The target was a DUF4375 domain-containing protein from Bacillaceae.

Target sequence: MGRLEFEDWEQRWKELFEKLEKEGYINLSSDERLWYNVRGFIDAINSGGIGSFYIDKWFENMNDTLDDLKKLEANNAIEMLNQVNELLPKGILLRDPDEISDVFANMDEQSEEFDEFLNELNEKFEEDIEDELETKLDEVVKRLLN

Starting minibinder sequence: MDEELLAFISKKLGEEGAEAFLSIWEEIEKVKKTKETNKIVRKFLYNLKKAKFKGELTLEKLKELVEKYKEKIRKLR

Modelled complex:
Amino acid sequence: MGRLEFEDWEQRWKELFEKLEKEGYINLSSDERLWYNVRGFIDAINSGGIGSFYIDKWFENMNDTLDDLKKLEANNAIEMLNQVNELLPKGILLRDPDEISDVFANMDEQSEEFDEFLNELNEKFEEDIEDELETKLDEVVKRLLN
Amino acid sequence: MDEELLAFISKKLGEEGAEAFLSIWEEIEKVKKTKETNKIVRKFLYNLKKAKFKGELTLEKLKELVEKYKEKIRKLR
Repeated sequence: MGRLEFEDWEQRWKELFEKLEKEGYINLSSDERLWYNVRGFIDAINSGGIGSFYIDKWFENMNDTLDDLKKLEANNAIEMLNQVNELLPKGILLRDPDEISDVFANMDEQSEEFDEFLNELNEKFEEDIEDELETKLDEVVKRLLN
Repeated sequence: MDEELLAFISKKLGEEGAEAFLSIWEEIEKVKKTKETNKIVRKFLYNLKKAKFKGELTLEKLKELVEKYKEKIRKLR
């Protein structure tokens, strides 16, 4: 089976989303959680860049997402998140997600340097990270499809 | 295109909002996909999402952002 296409996984994704709604995030299997978090990471960056990851509150699952990326050995993606997180106020990861999103949203209004930093990360993702990550994610999704 | 953002705009701002949002995608399709184009599209979407998060996304704000970024896209043609 080559690279997965939308039609290959669409139904299983709907089932995952239904499970998420009915049983909750904590009840996702290890592979289901990885799919949810990593797909969310990729899709957020593709729709507004890395800032969207924070504004859309994927930050709620940051530790899980980092662990899931480790399972994929996606070191460049982990480094990307670490670089952004190092610029956030210390201890922010323990705060309310809305507060985190608000802090992030205000940082780019105060700094053109921060904006350019994010753009450089977005370009690096597009050039060097996205294809590797999609390929690794496909292997996990294939296990869920049987 | 961000289908969830379109759905939100359609529900909150109606057909006129949806038409405004979709109009910039016609301009995006007319230009080459380059680093410059991708940067502009990302910033457009990010600013919309920021306005939505802050509860400031009115029809007027949406149209303002759409026209601003349409102008930037047109300069790349």

All structures and changes in binding described here were computed, and none was measured.

In trial 1, Lys50Gln was expected to lower affinity sharply. Lys50, on the binder's third helix, had rested against target Ala105 and formed salt bridges with Asp108 and Glu109. The variant could not be placed reliably on the target. Glutamine is polar but neutral, so this acidic patch probably needed the positive charge.

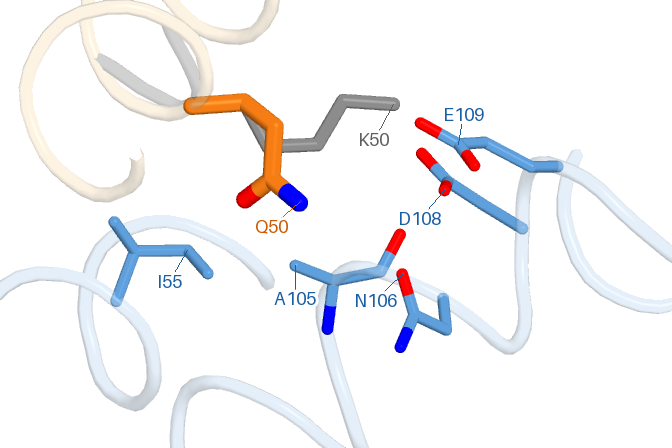
Lys50Gln laid onto the earlier pose near target Ala105, Asp108 and Glu109, with the old side chain gray, the new one orange and target residues blue. These views use one predicted model apiece and draw its polar contacts as dashes; a bond that most other predictions lack is treated as absent in the text.

In trial 2, the Arg42Phe substitution severely compromised predicted affinity. From the same helix, Arg42 had packed against target Gly48 and Asn122, hydrogen-bonded to Asn119 and paired with Glu126. No dependable binding mode emerged with phenylalanine, whose ring offers bulk but presumably could not replace arginine's charge and hydrogen bonding.

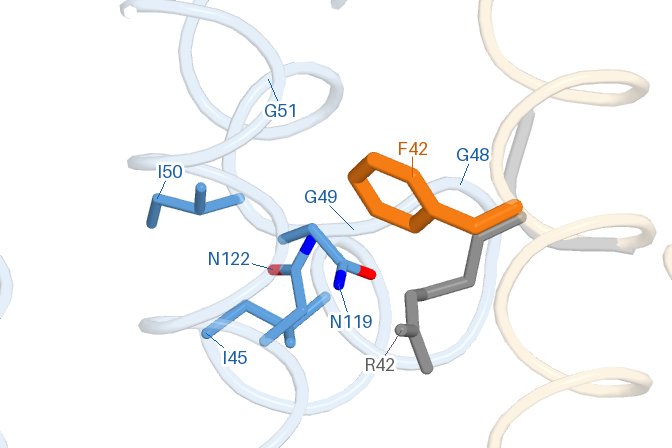
Arg42Phe laid onto the earlier pose near target Gly48, Asn119 and Asn122.

Following Lys39Ala and Phe53Trp in trial 3, both on the third helix, modelled binding was reduced. Alanine gave up the salt bridge to target Glu116 and only grazed Asn119. Tryptophan kept phenylalanine's packing on target Ile55 and Ser101, reached Asp98 and hydrogen-bonded to Asp102. The lost charge pair may have outweighed these gains, but the two effects were not separated.

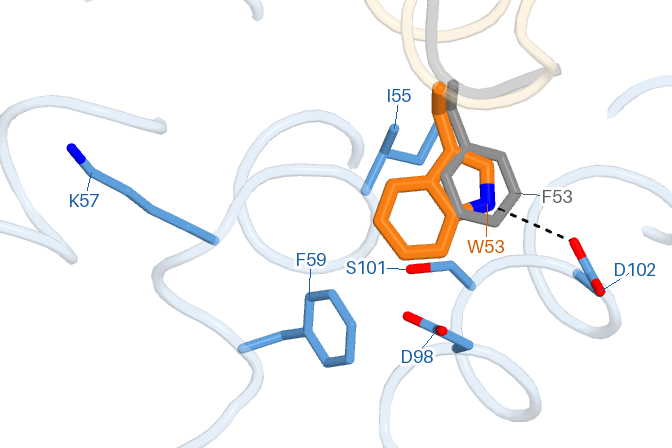
Phe53Trp beside target Ile55, Asp98, Ser101 and Asp102.

With Lys54Phe in trial 4, predicted binding weakened greatly. Lys54, further along the third helix, had hydrogen-bonded to target Asn106 and formed a salt bridge with Glu109. The variant's position on the target was uncertain. A nonpolar ring can supply neither interaction and was likely a poor match for this polar surface.

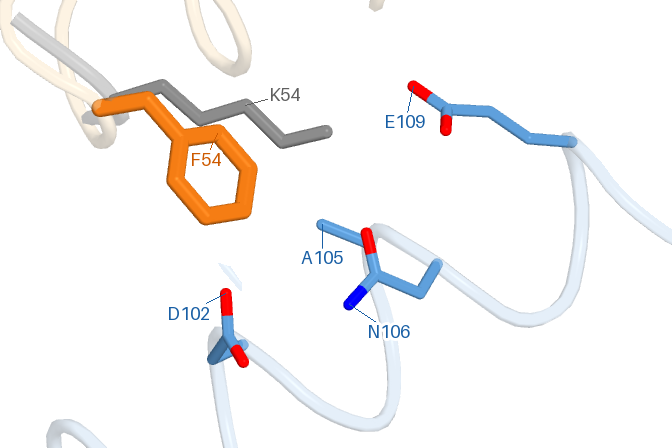
Lys54Phe laid onto the earlier pose near target Asn106 and Glu109.

In trial 5, Leu48Val was expected to raise affinity. Neither side chain at this third-helix position touched the target consistently, although binder Phe53 gained packing against target Asp98. The smaller residue may have changed how the helix settled, but the contacts gave no direct explanation. This variant became the working design.

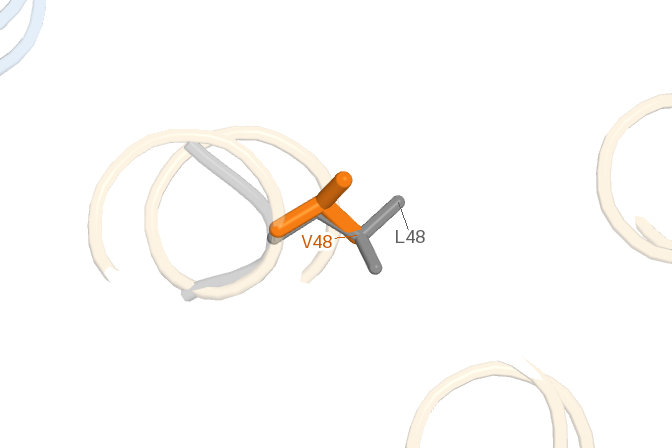
Leu48Val, with no target residue close enough to draw.

In trial 6, the Lys49Leu substitution badly compromised computed affinity. The neighbouring Lys49 had hydrogen-bonded to target Ser47 and lain against Asp56 in a salt bridge. The leucine variant yielded no trustworthy complex, so it was unclear whether the missing polar contacts or leucine's particular shape mattered more.

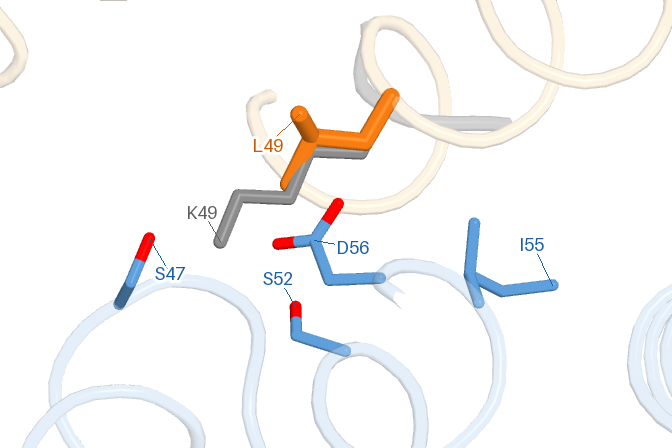
Lys49Leu near target Ser47, Ser52, Ile55 and Asp56.

Following Glu4Arg and Leu45Asn in trial 7, predicted binding was enhanced. On the first helix, Arg4 packed against target Trp58, whereas glutamate had made no lasting contact. On the third, Asn45 kept leucine's packing on target Ser47 and added a hydrogen bond to its backbone. Arginine often lies well against aromatic rings, and an amide suits an exposed backbone, so either could have helped. Both were carried into the working design alongside Val48.

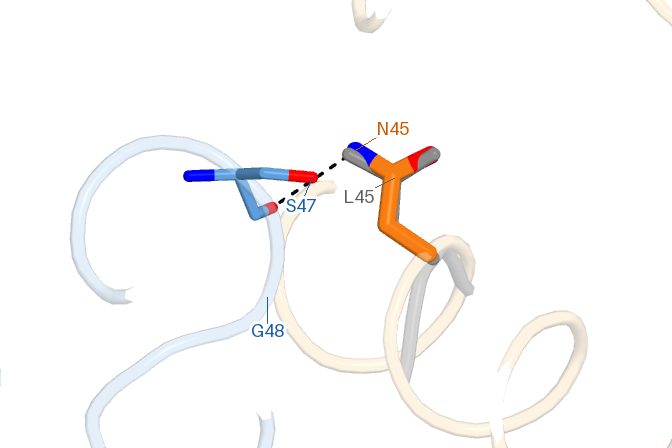
Leu45Asn beside target Ser47 and Gly48.

With Phe53His in trial 8, modelled binding held about steady. Phenylalanine had packed against target Ile55, Asp98, Ser101 and Asp102. Histidine kept the packing on Ser101 and hydrogen-bonded to Asp102, apparently trading some surface coverage for a polar interaction of similar value. The working design kept Phe53.

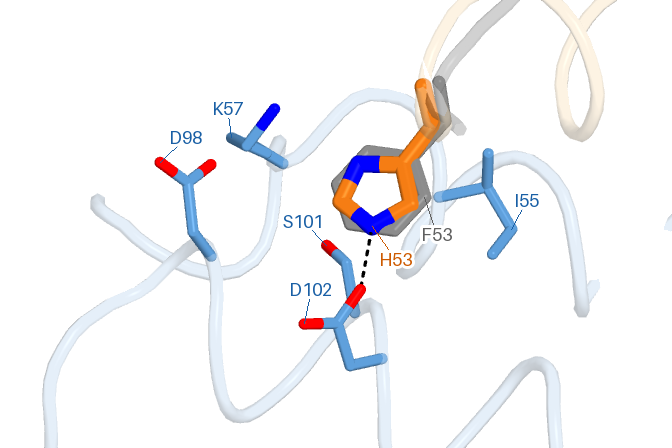
Phe53His near target Ile55, Asp98, Ser101 and Asp102.

In trial 9, Lys39Gln with Lys50His was expected to lower affinity. Gln39 stayed against target Asn119 but exchanged the Glu116 salt bridge for a hydrogen bond to Glu123. His50 touched target Ser101 and Ala105 without pairing with Asp108 or Glu109. Elsewhere, binder Lys54 gained a salt bridge to target Asp102, while Arg42 lost its hydrogen bond to Asn119 and Tyr46 let go of Asp108. Largely neutral side chains seemed poor replacements for these lysines, though each one's share was unknown.

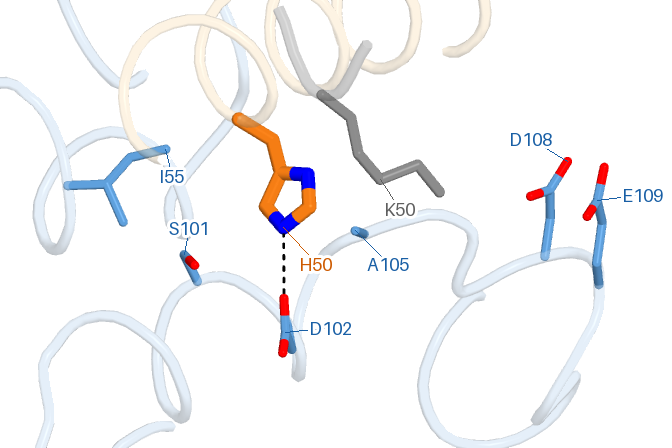
Lys50His near target Ser101, Ala105, Asp108 and Glu109.

In trial 10, the Lys49Tyr and Lys72Ala substitutions left predicted affinity about the same. Tyrosine still packed on target Asp56 but lost the salt bridge and the contacts with Ser47 and Ser52. Binder Lys52 took over pairing with Asp56, which may have compensated, even as Lys50 slipped off target Ala105 and Phe53 off Asp98. Position 72, on the fourth helix, had no persistent target contact before or after. Neither substitution was kept.

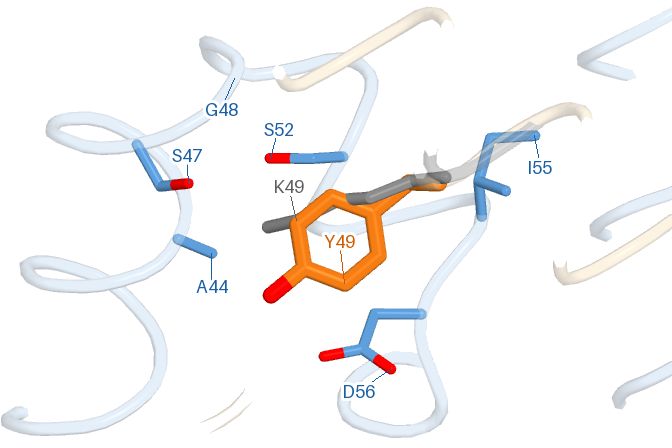
Lys49Tyr near target Ser47, Ser52 and Asp56.

Following Arg4Lys and Lys49Arg in trial 11, computed binding was greatly reduced. Lys4 lost arginine's contact with target Trp58. Arg49 preserved the salt bridge to target Asp56 but not the contacts with Ser47 and Ser52, and binder Arg42 lost its hydrogen bond to Asn119. Both substitutions conserved charge, which suggested that shape and hydrogen-bond geometry mattered at one or both sites.

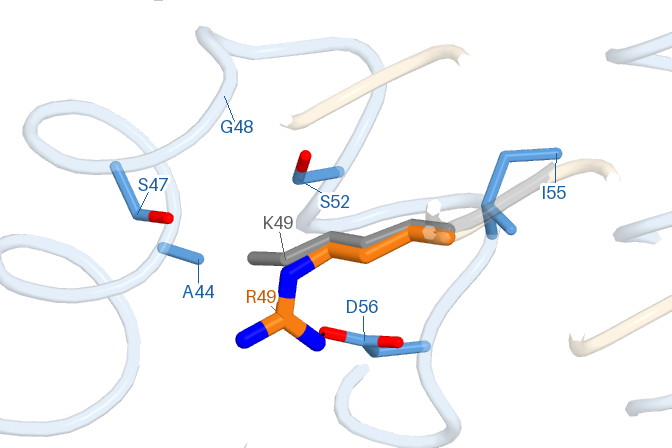
Lys49Arg near target Ser47, Ser52 and Asp56.

With Arg4Asn and Arg42Glu in trial 12, predicted binding weakened sharply. The short Asn4 did not reach target Trp58. Glu42 retained only the packing on target Gly48, losing Asn119, Asn122 and Glu126, and binder Lys39 also came away from Asn119. A negative charge near target Glu126 was a plausible cause, consistent with the earlier cost of removing Arg42, although position 4 may have contributed.

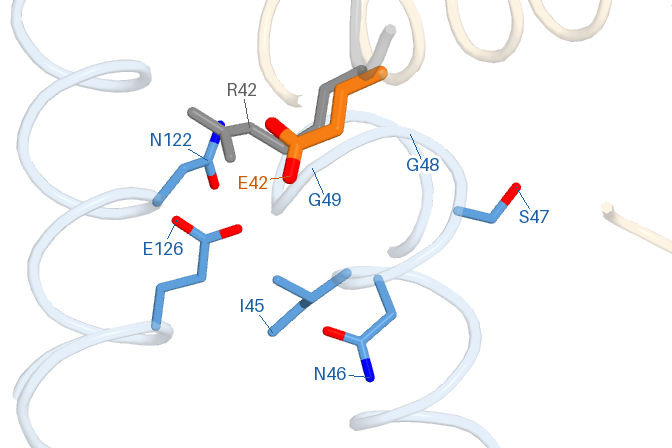
Arg42Glu near target Gly48, Asn122 and Glu126.

In trial 13, Lys49Leu with Lys50Glu was expected to lower affinity. Leu49 merely brushed target Ser47, Ser52, Ile55 and Asp56, and Glu50 made only faint contact with Ile55 and Ala105. The salt bridges of both lysines disappeared, as did that between binder Lys54 and target Glu109. Binder Tyr46 shifted from target Gly48 to Ser52, and Phe53 left Asp98. Charge reversal beside an acidic patch probably hurt, but the contacts did not explain why the decline was milder than with Lys49Leu alone in the earlier working design.

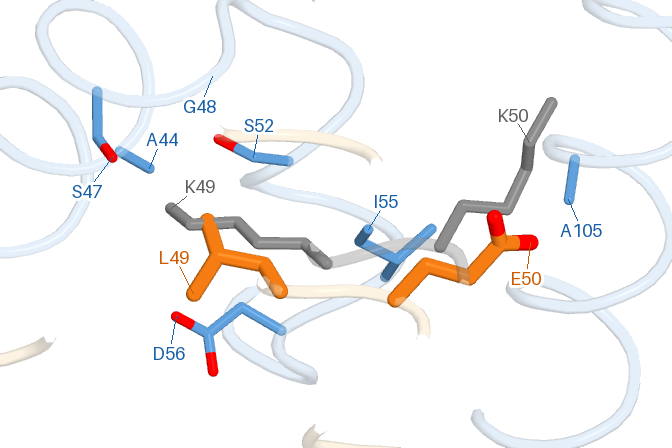
Lys49Leu and Lys50Glu near target Ser47, Ser52, Ile55, Asp56 and Ala105.

In trial 14, the Lys49Ile substitution essentially spared modelled affinity. Isoleucine gave up lysine's polar bonds but packed against target Ser52, Ile55 and Asp56. Binder Tyr46 gained contact with target Ser52, Phe53 lost Asp98, and binder Lys52 again paired with Asp56. That replacement salt bridge appeared with tyrosine and isoleucine but was not seen with leucine, and may explain their different outcomes. The working design kept Lys49.

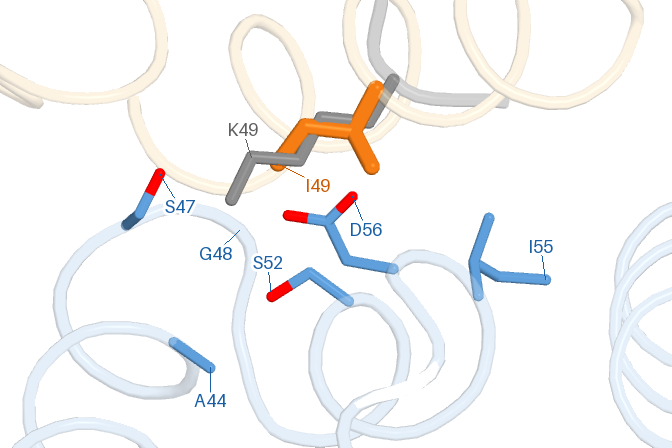
Lys49Ile beside target Ser52, Ile55 and Asp56.

Following Asp2Thr in trial 15, predicted binding was much reduced. Asp2, in the loop at the binder's N-terminus, had packed against target Ser47 and hydrogen-bonded to it, whereas threonine made no stable contact. Binder Asn45 also lost its packing on Ser47, and Arg42 gave up its contacts with target Asn119 and Asn122 while gaining one with Asn46. The carboxylate, a good acceptor for a serine hydroxyl, may have held this part of the interface in register.

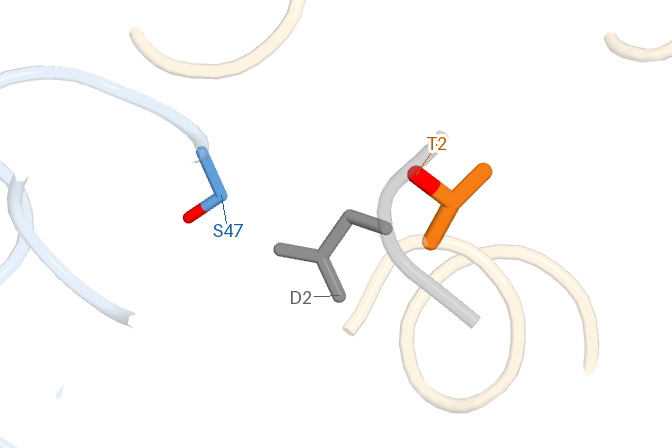
Asp2Thr near target Ser47.

With Lys39Leu in trial 16, computed binding weakened. Leucine preserved the packing on target Asn119 but could not pair with Glu116, and binder Arg42 lost its hydrogen bond to Asn119. This single substitution agreed with the paired trials containing alanine or glutamine here, suggesting that position 39 needed charge as well as packing.

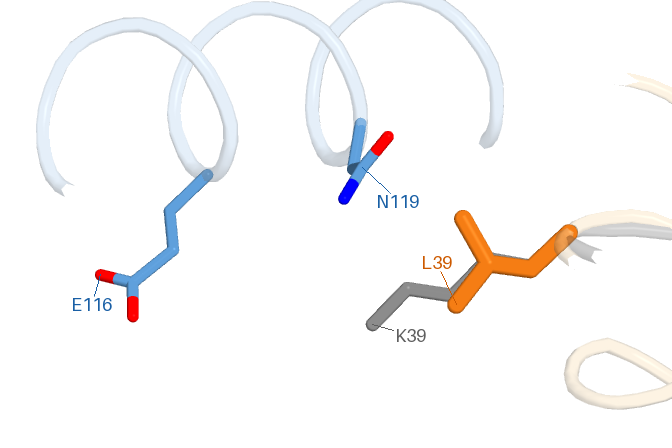
Lys39Leu near target Glu116 and Asn119.

In trial 17, Lys35Asn was expected to lower affinity. Lys35, early in the third helix, had formed a salt bridge with target Glu127, while the shorter, neutral asparagine only skimmed Glu126. Binder Arg42 also lost its contacts with target Asn119 and Asn122. Lysine's reach and charge probably helped secure this end of the helix.

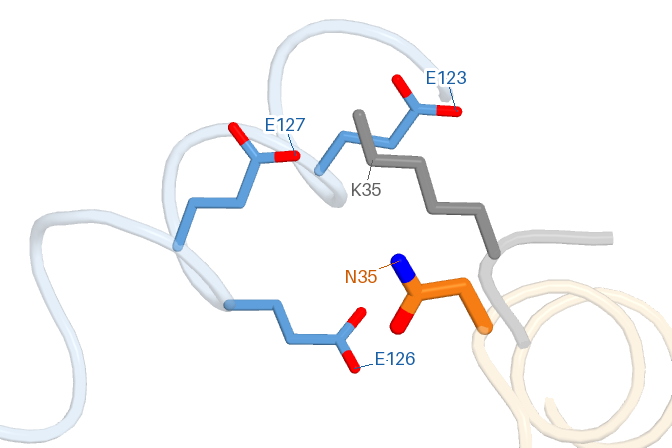
Lys35Asn near target Glu123, Glu126 and Glu127.

In trial 18, the Lys50Asp substitution heavily compromised predicted affinity. Aspartate lost the contacts with target Ala105, Asp108 and Glu109 and made only glancing contact with Trp58. Binder Tyr46 lost its packing on target Gly48 and its hydrogen bond to Asp108, and Arg42 its bond to Asn119. Repulsion from the acidic patch may have displaced the binder, in keeping with the decline in every variant lacking Lys50.

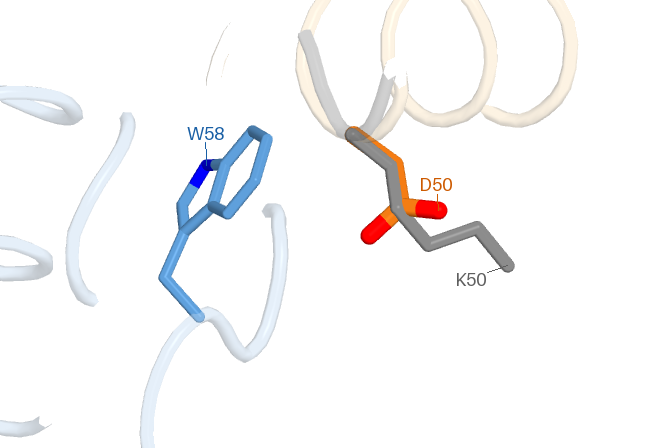
Lys50Asp near target Trp58, with the earlier binder laid onto the new pose.

The best design overall was the working design from trial 7, carrying Glu4Arg, Leu45Asn and Leu48Val. It was predicted to bind far better than the starting design, with a confidently modelled interface.

Final sequence: MDERLLAFISKKLGEEGAEAFLSIWEEIEKVKKTKETNKIVRKFNYNVKKAKFKGELTLEKLKELVEKYKEKIRKLR

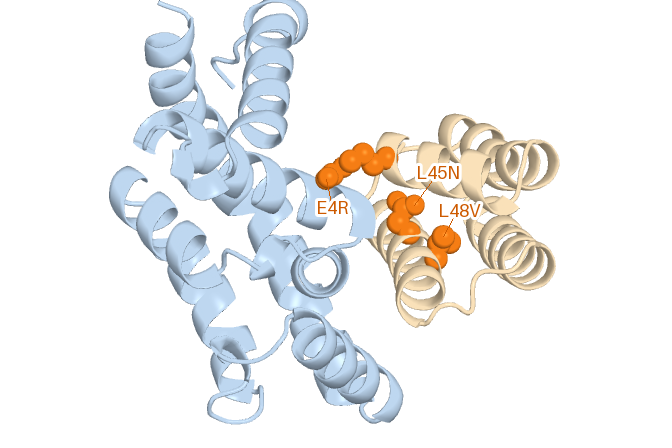
The final complex, with the target pale blue, the binder pale orange and the side chains that differ from the start shown as orange spheres.

For this target, the predictions favored a helix presenting long, positive side chains to an acidic surface. Binder Arg42 facing target Glu126, Lys50 facing Asp108 and Glu109, and Lys54 facing Glu109 were the costliest of these to replace, followed by Lys35 at Glu127 and Lys39 at Glu116. Binder Lys43 paired with target Asp115, Asn38 hydrogen-bonded to Glu126, and Tyr46 covered Gly48, Gly51, Ile55 and Asp108, though none of the three was varied.

Around target Ser47, the models favored hydrogen-bonding partners, namely binder Asp2 and probably Asn45. Binder Arg4 against target Trp58 was supported only by paired substitutions, while Val48 seemed to help indirectly. Position 53 accepted either phenylalanine or histidine. Position 49 suited lysine, and tolerated isoleucine or tyrosine when binder Lys52 paired with target Asp56. The predictions argued against neutral or acidic replacements at positions 35, 39, 42, 50 and 54, against threonine at 2 and leucine at 49, and against assuming that lysine and arginine are interchangeable.